Biochemist: Which surface of the target, 14 kDa phosphohistidine phosphatase, does this nanobody cover?

The target sequence is: MADALSKVPDVDIDPEGVSKYIQVNLKVKGGNDHKVIVRGTKTAEYHNHIFQKVNPAMEALGLECNCLGGGKIDHNNTEKKLRVFGESTAYGKADHAVTVEKLKCVFKDYEITME

The starting nanobody is: QVQLVESGGGLVQAGGSLRLSCAASGRTSSLLAMGWFRQAPGKEREIVGAIYLKTGKPYYADSVRGRVTISRDYAQNTVYLQMNSLKPEDTAVYYCAASKNGWNEDGPTEDDFDYWGQGTQVTVSS

Co-folded model of the target and the binder:
């Protein structure tokens, strides 16, 4: 239901470094409620490795995942800067503007850019 | 479960062209990529090429680069292998394969593919 979606953080990225990231649409099984989430880690060799971790966790909550695309996030925690860029070979380029808006909700004192 | 069906094999003269097709059916929503392998008599099976279904980004083995083109019809879950300037050395059984996970920067290997077709014979005569 809508409560399951509210329990999932909109953004989960590493605290620093250049990470691969994916943009995922979460939809409640059997309903119309949905939202976009951002997931990234610098330890992923490929974008699909991130999806392989996210998908089972969301399925356990009764949520369907659809990967909308990917890219990279350069997280400079010291200077409080985020840069969103690039694309996934497998999933295509995410709509980075959506990712930036999600990041602004979490990182309110950051300079956040995209290319 | 995913099923792969190849078609388009046959006999062709050296210098000629042939187009192979592979249709995927079943639980195809989990597939990230499809590709083609071949096995000549007495040899190990080798990659010919592969393609990521959503992006259309291809990979080609060096032995066939410039002579083959892989394309896909995403709506039909179908992948094509266009082979040109065929040589007798291209004689082999050609297998369609599909991958749930894709591959790393070294390129696709057999271990990256989860589902396999039965194969279609291509014979190139001199």
């Amino acid at each position: 239901m809508a409560d399951a979606l509210s329990k999932v953080p909109d953004v989960d990225i590493d605290p620093e470094g250049v990470s691969k990231y994916i943009q995922v649409n979460l939809k409640v099984k059997g309903g119309n409620d949905h939202k976009v989430i951002v997931r990234g880690t610098k330890t992923a060799e490929y974008h699909n490795h991130i999806f392989q971790k996210v998908n089972p966790a969301m399925e356990a909550l009764g949520l369907e995942c659809n990967c909308l695309g990917g890219g990279k996030i350069d997280h400079n925690n010291t200077e409080k800067k985020l840069r969103v860029f690039g694309e996934s070979t497998a999933y295509g380029k995410a709509d980075h503007a959506v990712t930036v808006e999600k990041l602004k909700c979490v990182f309110k004192d950051y300079e956040i850019t995209m290319e | 479960q995913v099923q792969l069906v190849e078609s388009g094999g046959g006999l062709v003269q050296a210098g000629g062209s042939l187009r192979l097709s592979c249709a995927a059916s079943g639980r195809t929503s989990s597939l990230l990529a499809m590709g083609w392998f071949r096995q000549a008599p007495g040899k190990e099976r080798e990659i010919v090429g592969a393609i990521y279904l959503k992006t259309g980004k291809p990979y080609y083995a060096d032995s066939v680069r410039g002579r083959v083109t892989i394309s896909r019809d995403y709506a039909q879950n179908t992948v094509y292998l266009q082979m040109n300037s065929l040589k007798p050395e291209d004689t082999a059984v050609y297998y369609c394969a599909a991958s749930k996970n894709g591959w790393n920067e070294d390129g696709p290997t057999e271990d990256d593919f989860d589902y396999w077709g039965q194969g279609t014979q291509v014979t190139v005569s001199s």

Structural biologist: It covers the target's loop from Thr89 to Tyr91 and a neighbouring patch around Tyr46 and the helical residue Asn48. Numbering is sequential along each chain, with no antibody scheme. All the structures and binding changes here come from computation, not measurement.

Biochemist: That nanobody is our baseline. True or false: with Y52W+K54R+N104D, it no longer binds as well.

Structural biologist: True, it is predicted to bind less well. In the baseline's CDR2, Tyr52 rests against target Thr89 and Ala90, while Lys54 lies on target Tyr91 and hydrogen-bonds to the backbone of target Cys67. In CDR3, Asn104 meets target Tyr46. The variant cannot be placed reliably, so its contacts are unknown.

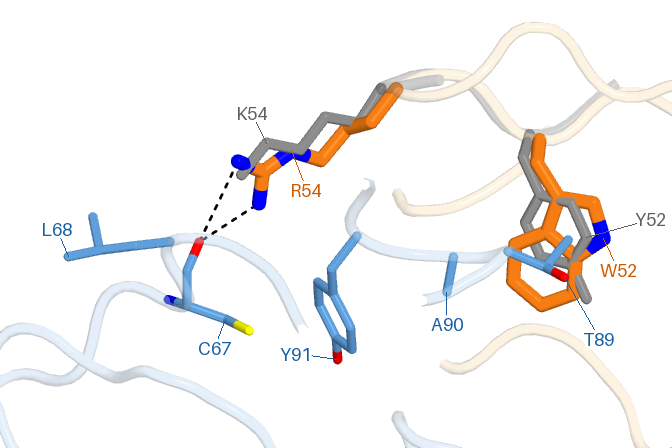
K54R and Y52W near target Cys67, Thr89, Ala90 and Tyr91, with old side chains gray, new ones orange and target residues blue. Only one of the repeated predictions is pictured each time, with dashes for its possible hydrogen bonds; the text follows the consensus of the predictions, so the two can differ.

Biochemist: How does K54W+N101L+G102T look for binding?

Structural biologist: Poor; predicted binding deteriorates. Tryptophan removes the Lys54 amine near target Cys67. The other substitutions alter CDR3 where the Asn101 backbone bonds to target Asn48 and Gly102 grazes it. Replacing glycine can restrict a loop, but no dependable pose emerges to show the cause.

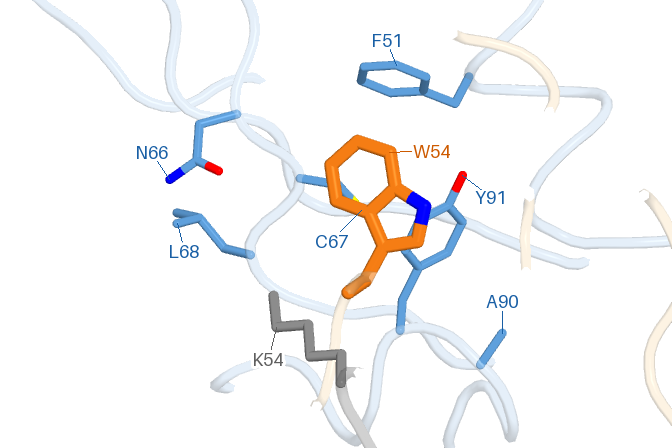
K54W beside target Phe51, Cys67, Leu68 and Tyr91.

Biochemist: Should K54I be considered a gain-of-binding variant?

Structural biologist: No, it is predicted to be about neutral, and the baseline stays. Isoleucine loses the hydrogen bond to target Cys67 but still lies against target Tyr91. That suggests the bond is dispensable, or that nonpolar contact makes up for it.

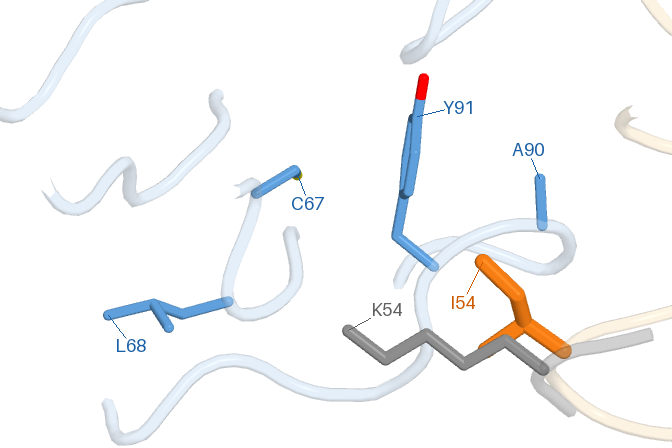
K54I beside target Cys67, Leu68, Ala90 and Tyr91.

Biochemist: Up, down, or flat: binding after K54F+N104I?

Structural biologist: Down, by prediction. Hydrophobic side chains replace the binder's polar ones at target Tyr91 and Tyr46, and the pose becomes uncertain. Since position 54 tolerates isoleucine, losing lysine seems an insufficient explanation; the larger ring or Ile104 could be responsible.

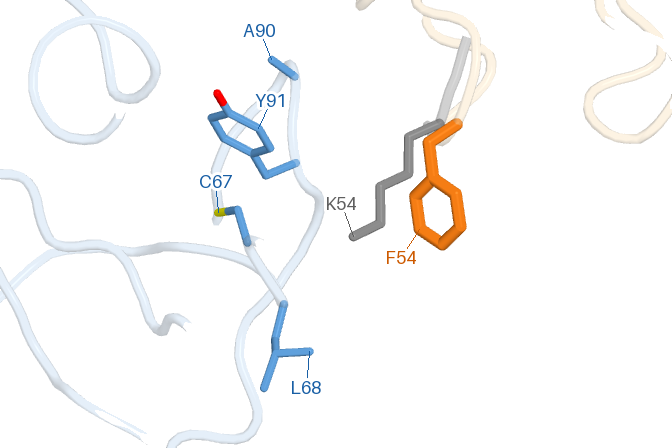
K54F overlaid on the baseline pose, near target Cys67 and Tyr91.

Biochemist: Does N101I+W103F hurt binding?

Structural biologist: No, it helps greatly in the prediction, and this becomes the baseline. Ile101 keeps the backbone bond to target Asn48, adds one to target Tyr91, and nestles against Phe51, Gln52 and Asn55 on the target helix. A branched hydrocarbon plausibly suits that phenyl ring better than an amide does. Binder position 103 only trades a faint contact with target Tyr46 for one with Asn48.

The pose also shifts: binder Leu32 moves from target Ala90 to Phe51, binder Tyr52 moves from target Thr89 to Tyr91, and binder Thr55 gains a bond to the target's Ala90 backbone. The contacts point toward Ile101, but neither substitution appears alone.

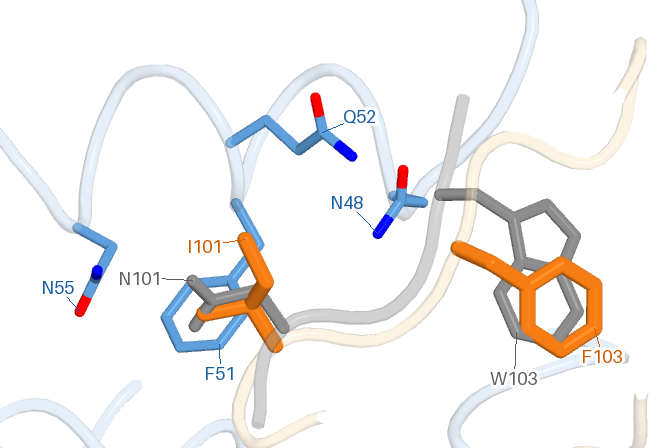
N101I+W103F, with the old binder overlaid on the new pose, near target Asn48, Phe51, Gln52 and Asn55.

Biochemist: True or false: with D112E, the binder falls short of this new baseline.

Structural biologist: True, its predicted binding is far weaker. Either acid hydrogen-bonds to target Gln52. The binder's Phe103 backbone gains a bond to target Asn48, but binder Tyr52 loses target Tyr91 and binder Thr55 loses target Ala90. In this setting, the longer side chain may nudge CDR2 out of place.

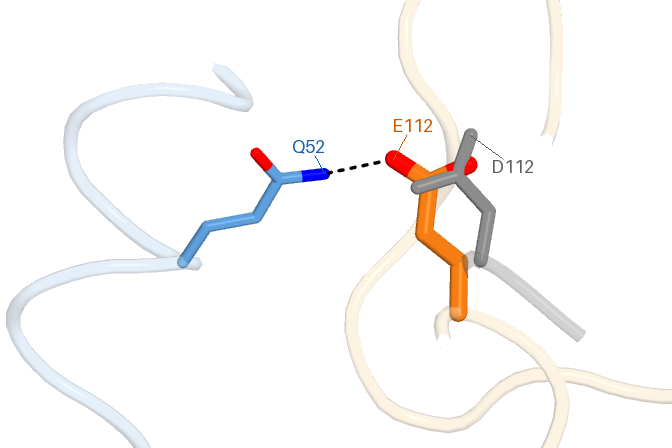
D112E beside target Gln52.

Biochemist: How does K54R+G102M+D106E look?

Structural biologist: Very poor; computed binding deteriorates sharply. In the baseline, Lys54 and Gly102 only skim the target, while Asp106 lies against target Tyr46 and hydrogen-bonds to it, close to target Glu45. Glutamate keeps that like-charge pairing, and all three side chains grow. Crowding is possible, but there is no trustworthy pose to confirm it.

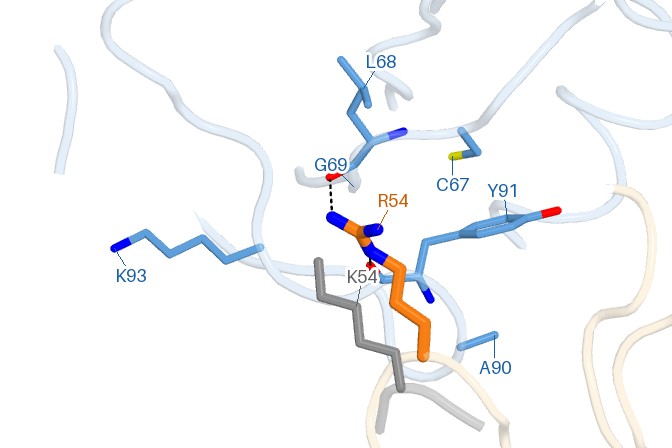
K54R near target Leu68, Tyr91 and Lys93.

Biochemist: Does P58T count as a gain-of-binding variant?

Structural biologist: No, it is predicted to lose binding. Neither residue makes lasting contact with the target, yet hydrogen bonds vanish between binder Lys57 and target Thr89, and between binder Asp106 and target Tyr46. Proline's rigid ring may help by holding CDR2 in shape.

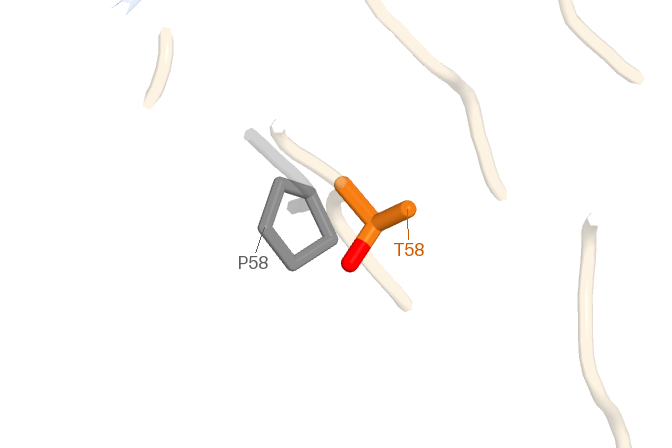
P58T, with no target residue close enough to draw.

Biochemist: Up, down, or flat after Y52F+F103Y+D112L?

Structural biologist: Far down in the modelling, with no reliable placement. Baseline Tyr52 hydrogen-bonds to target Asn48 and sits against target Ala90 and Tyr91; phenylalanine lacks its hydroxyl. Leucine cannot reproduce the Asp112 bond to target Gln52, while binder Phe103 has little contact to lose. The missing polar groups are plausible causes, though this step cannot separate them.

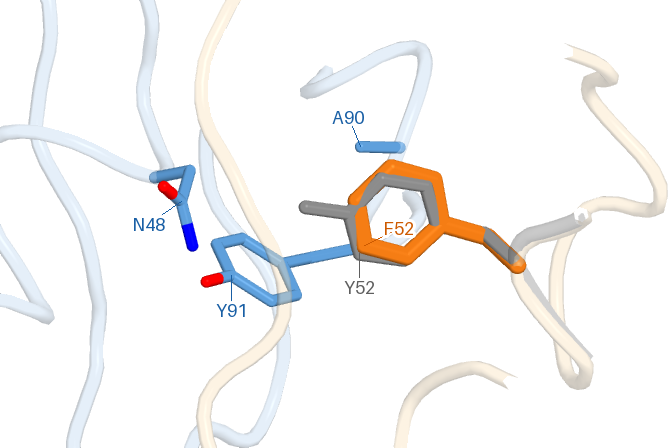
Y52F overlaid on the baseline pose, near target Asn48, Ala90 and Tyr91.

Biochemist: Does N104D+D112L hurt?

Structural biologist: Yes, it badly hurts predicted binding. Binder Asn104 only brushes target Asn48 and His49, and aspartate adds a charge there. Leu112 again removes the polar partner of target Gln52. With the pose unresolved, either could be to blame.

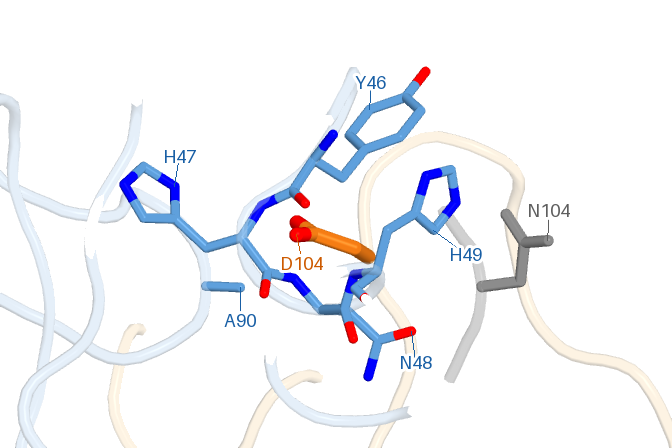
N104D overlaid on the baseline pose, near target Tyr46, Asn48 and His49.

Biochemist: True or false: with S99N, the binder no longer matches the baseline.

Structural biologist: True, it is expected to bind less well. Neither side chain steadily touches the target, so the effect looks indirect. Binder Leu32 comes off target Phe51, and binder Ile101 and Asp112 both lose their hold on target Gln52, perhaps because CDR3 settles differently.

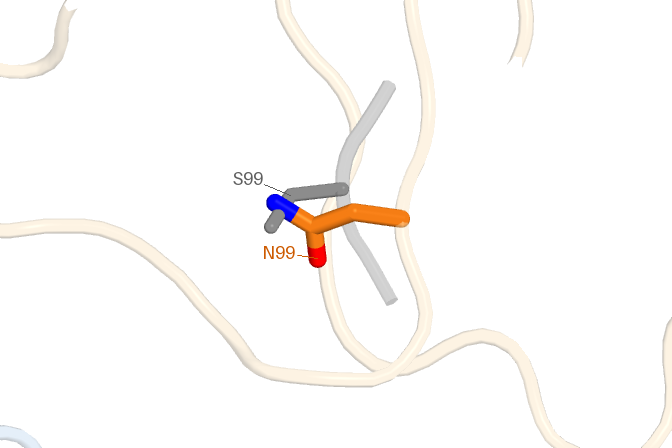
S99N, with no target residue within drawing range.

Biochemist: How does Y52K+N104L+D106T look for binding?

Structural biologist: Very poor; predicted binding falls steeply, and no clear pose remains. The binder gives up the ring that lies on target Ala90 and Tyr91, the amide near target His49, and the carboxylate bonded to target Tyr46. Their separate costs are unknown.

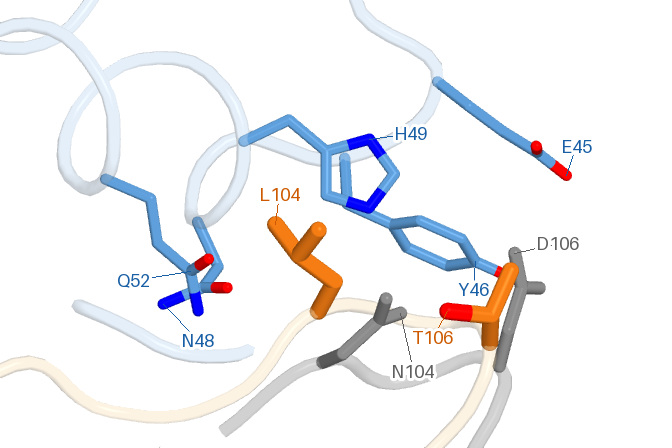
D106T and N104L overlaid on the baseline pose, near target Glu45, Tyr46, Asn48 and His49.

Biochemist: Should Y52R be considered a gain-of-binding variant?

Structural biologist: No, it loses a great deal of predicted binding and cannot be placed with confidence. This step isolates binder position 52. Arginine can donate hydrogen bonds, but its flexible, charged chain probably cannot replace a ring that fits against target Ala90 and Tyr91 while presenting a hydroxyl to target Asn48.

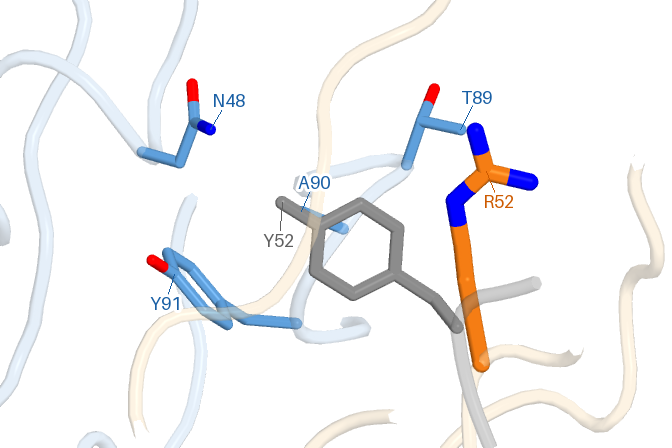
Y52R near target Asn48, Thr89, Ala90 and Tyr91.

Biochemist: Up, down, or flat: binding after L32A+K57S+S99N?

Structural biologist: Up, as computed, and all three substitutions join the baseline. The contacts don't explain it. Binder Ala32 loses leucine's contact with target Phe51 and hardly reaches Tyr91. Binder Ser57 gives up lysine's bond to target Thr89, only grazing it. Asn99 still has no steady target contact, and binder Asp112 again loses its bond to target Gln52. Since S99N alone is unfavorable, its companions apparently outweigh or alter its effect.

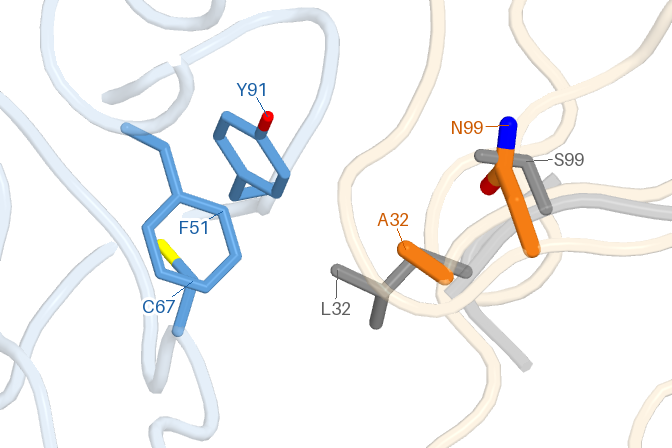
L32A and S99N with target Phe51, Cys67 and Tyr91.

Biochemist: Does I101F hurt binding?

Structural biologist: Yes, severely, according to the prediction. Phe101 still meets target Phe51, Gln52 and Asn55 and keeps the backbone bond to target Tyr91, but loses the one to Asn48. Binder Lys54 and Lys100 gain contacts, while binder Tyr52 and Thr55 come off target Tyr91, and Thr55 loses its bond to target Ala90. The ring may be too bulky for both binder loops to seat well.

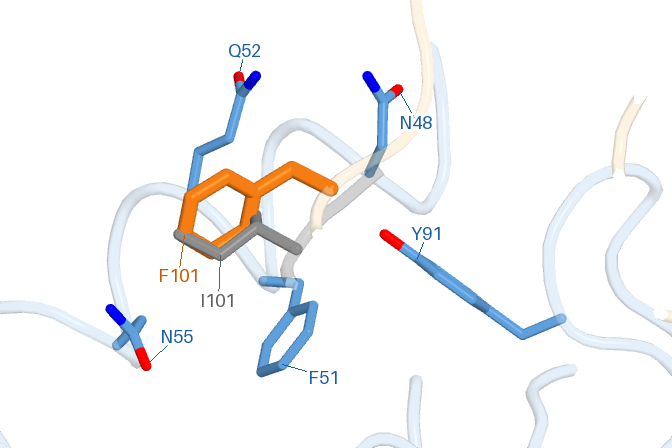
I101F among target Asn48, Phe51, Gln52, Asn55 and Tyr91.

Biochemist: True or false: with D112E on the present baseline, the binder no longer binds as well.

Structural biologist: False; it is now predicted to bind better, and the substitution is kept. Here Asp112 scarcely reaches target Gln52, and glutamate's extra methylene restores the hydrogen bond. Binder Lys100 also gains a salt bridge with target Glu64, and binder Asn104 a bond to target His49. The added length seems useful when there is a gap to span, and disruptive when aspartate already reaches.

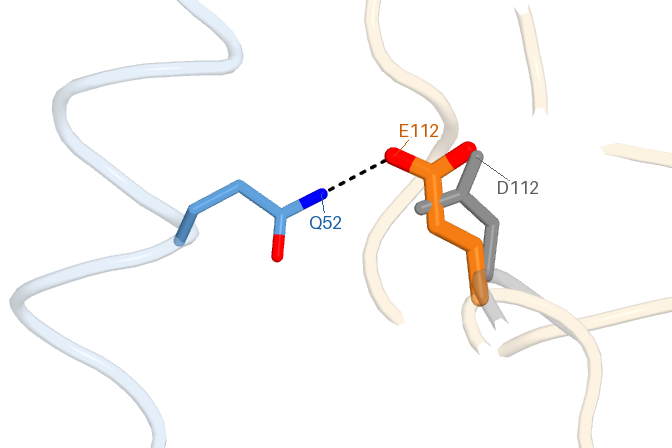
D112E beside target Gln52.

Biochemist: Which design comes out best overall?

Structural biologist: The one carrying L32A+K57S+S99N+N101I+W103F+D112E, which has a confidently modelled interface and far better predicted binding than the start.

Its sequence is: QVQLVESGGGLVQAGGSLRLSCAASGRTSSLAAMGWFRQAPGKEREIVGAIYLKTGSPYYADSVRGRVTISRDYAQNTVYLQMNSLKPEDTAVYYCAANKIGFNEDGPTEDEFDYWGQGTQVTVSS

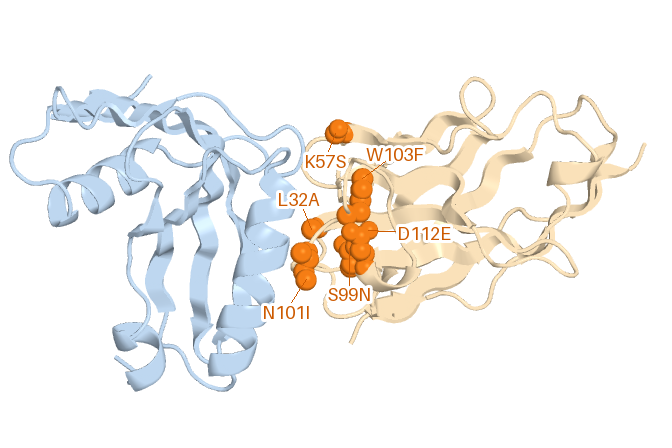
The whole final complex, with the target pale blue, the binder pale orange and side chains that differ from the start as orange spheres.

Biochemist: So what does this target want from a binder?

Structural biologist: The predictions favor a binder that holds the target's Thr89 to Tyr91 loop and its Asn48 helix together. In CDR2, that means the ring and hydroxyl of Tyr52, with the small, polar Thr55 bonding to the target loop's backbone. In CDR3, they favor a medium-sized, branched hydrophobe at 101 against target Phe51, with its backbone bonded to target Asn48 and Tyr91, and an acid at 112 just long enough to reach target Gln52.

Around these, binder Asn104 and Asp106 bond to target His49 and Tyr46, and binder Arg27 and Lys100 pair with target Glu64, though none is varied alone. The predictions argue against arginine at 52, phenylalanine at 101 and threonine in place of Pro58, and less directly against leucine at 112. They also favor judging each substitution on the current baseline, since the same one can hurt in one setting and help in another.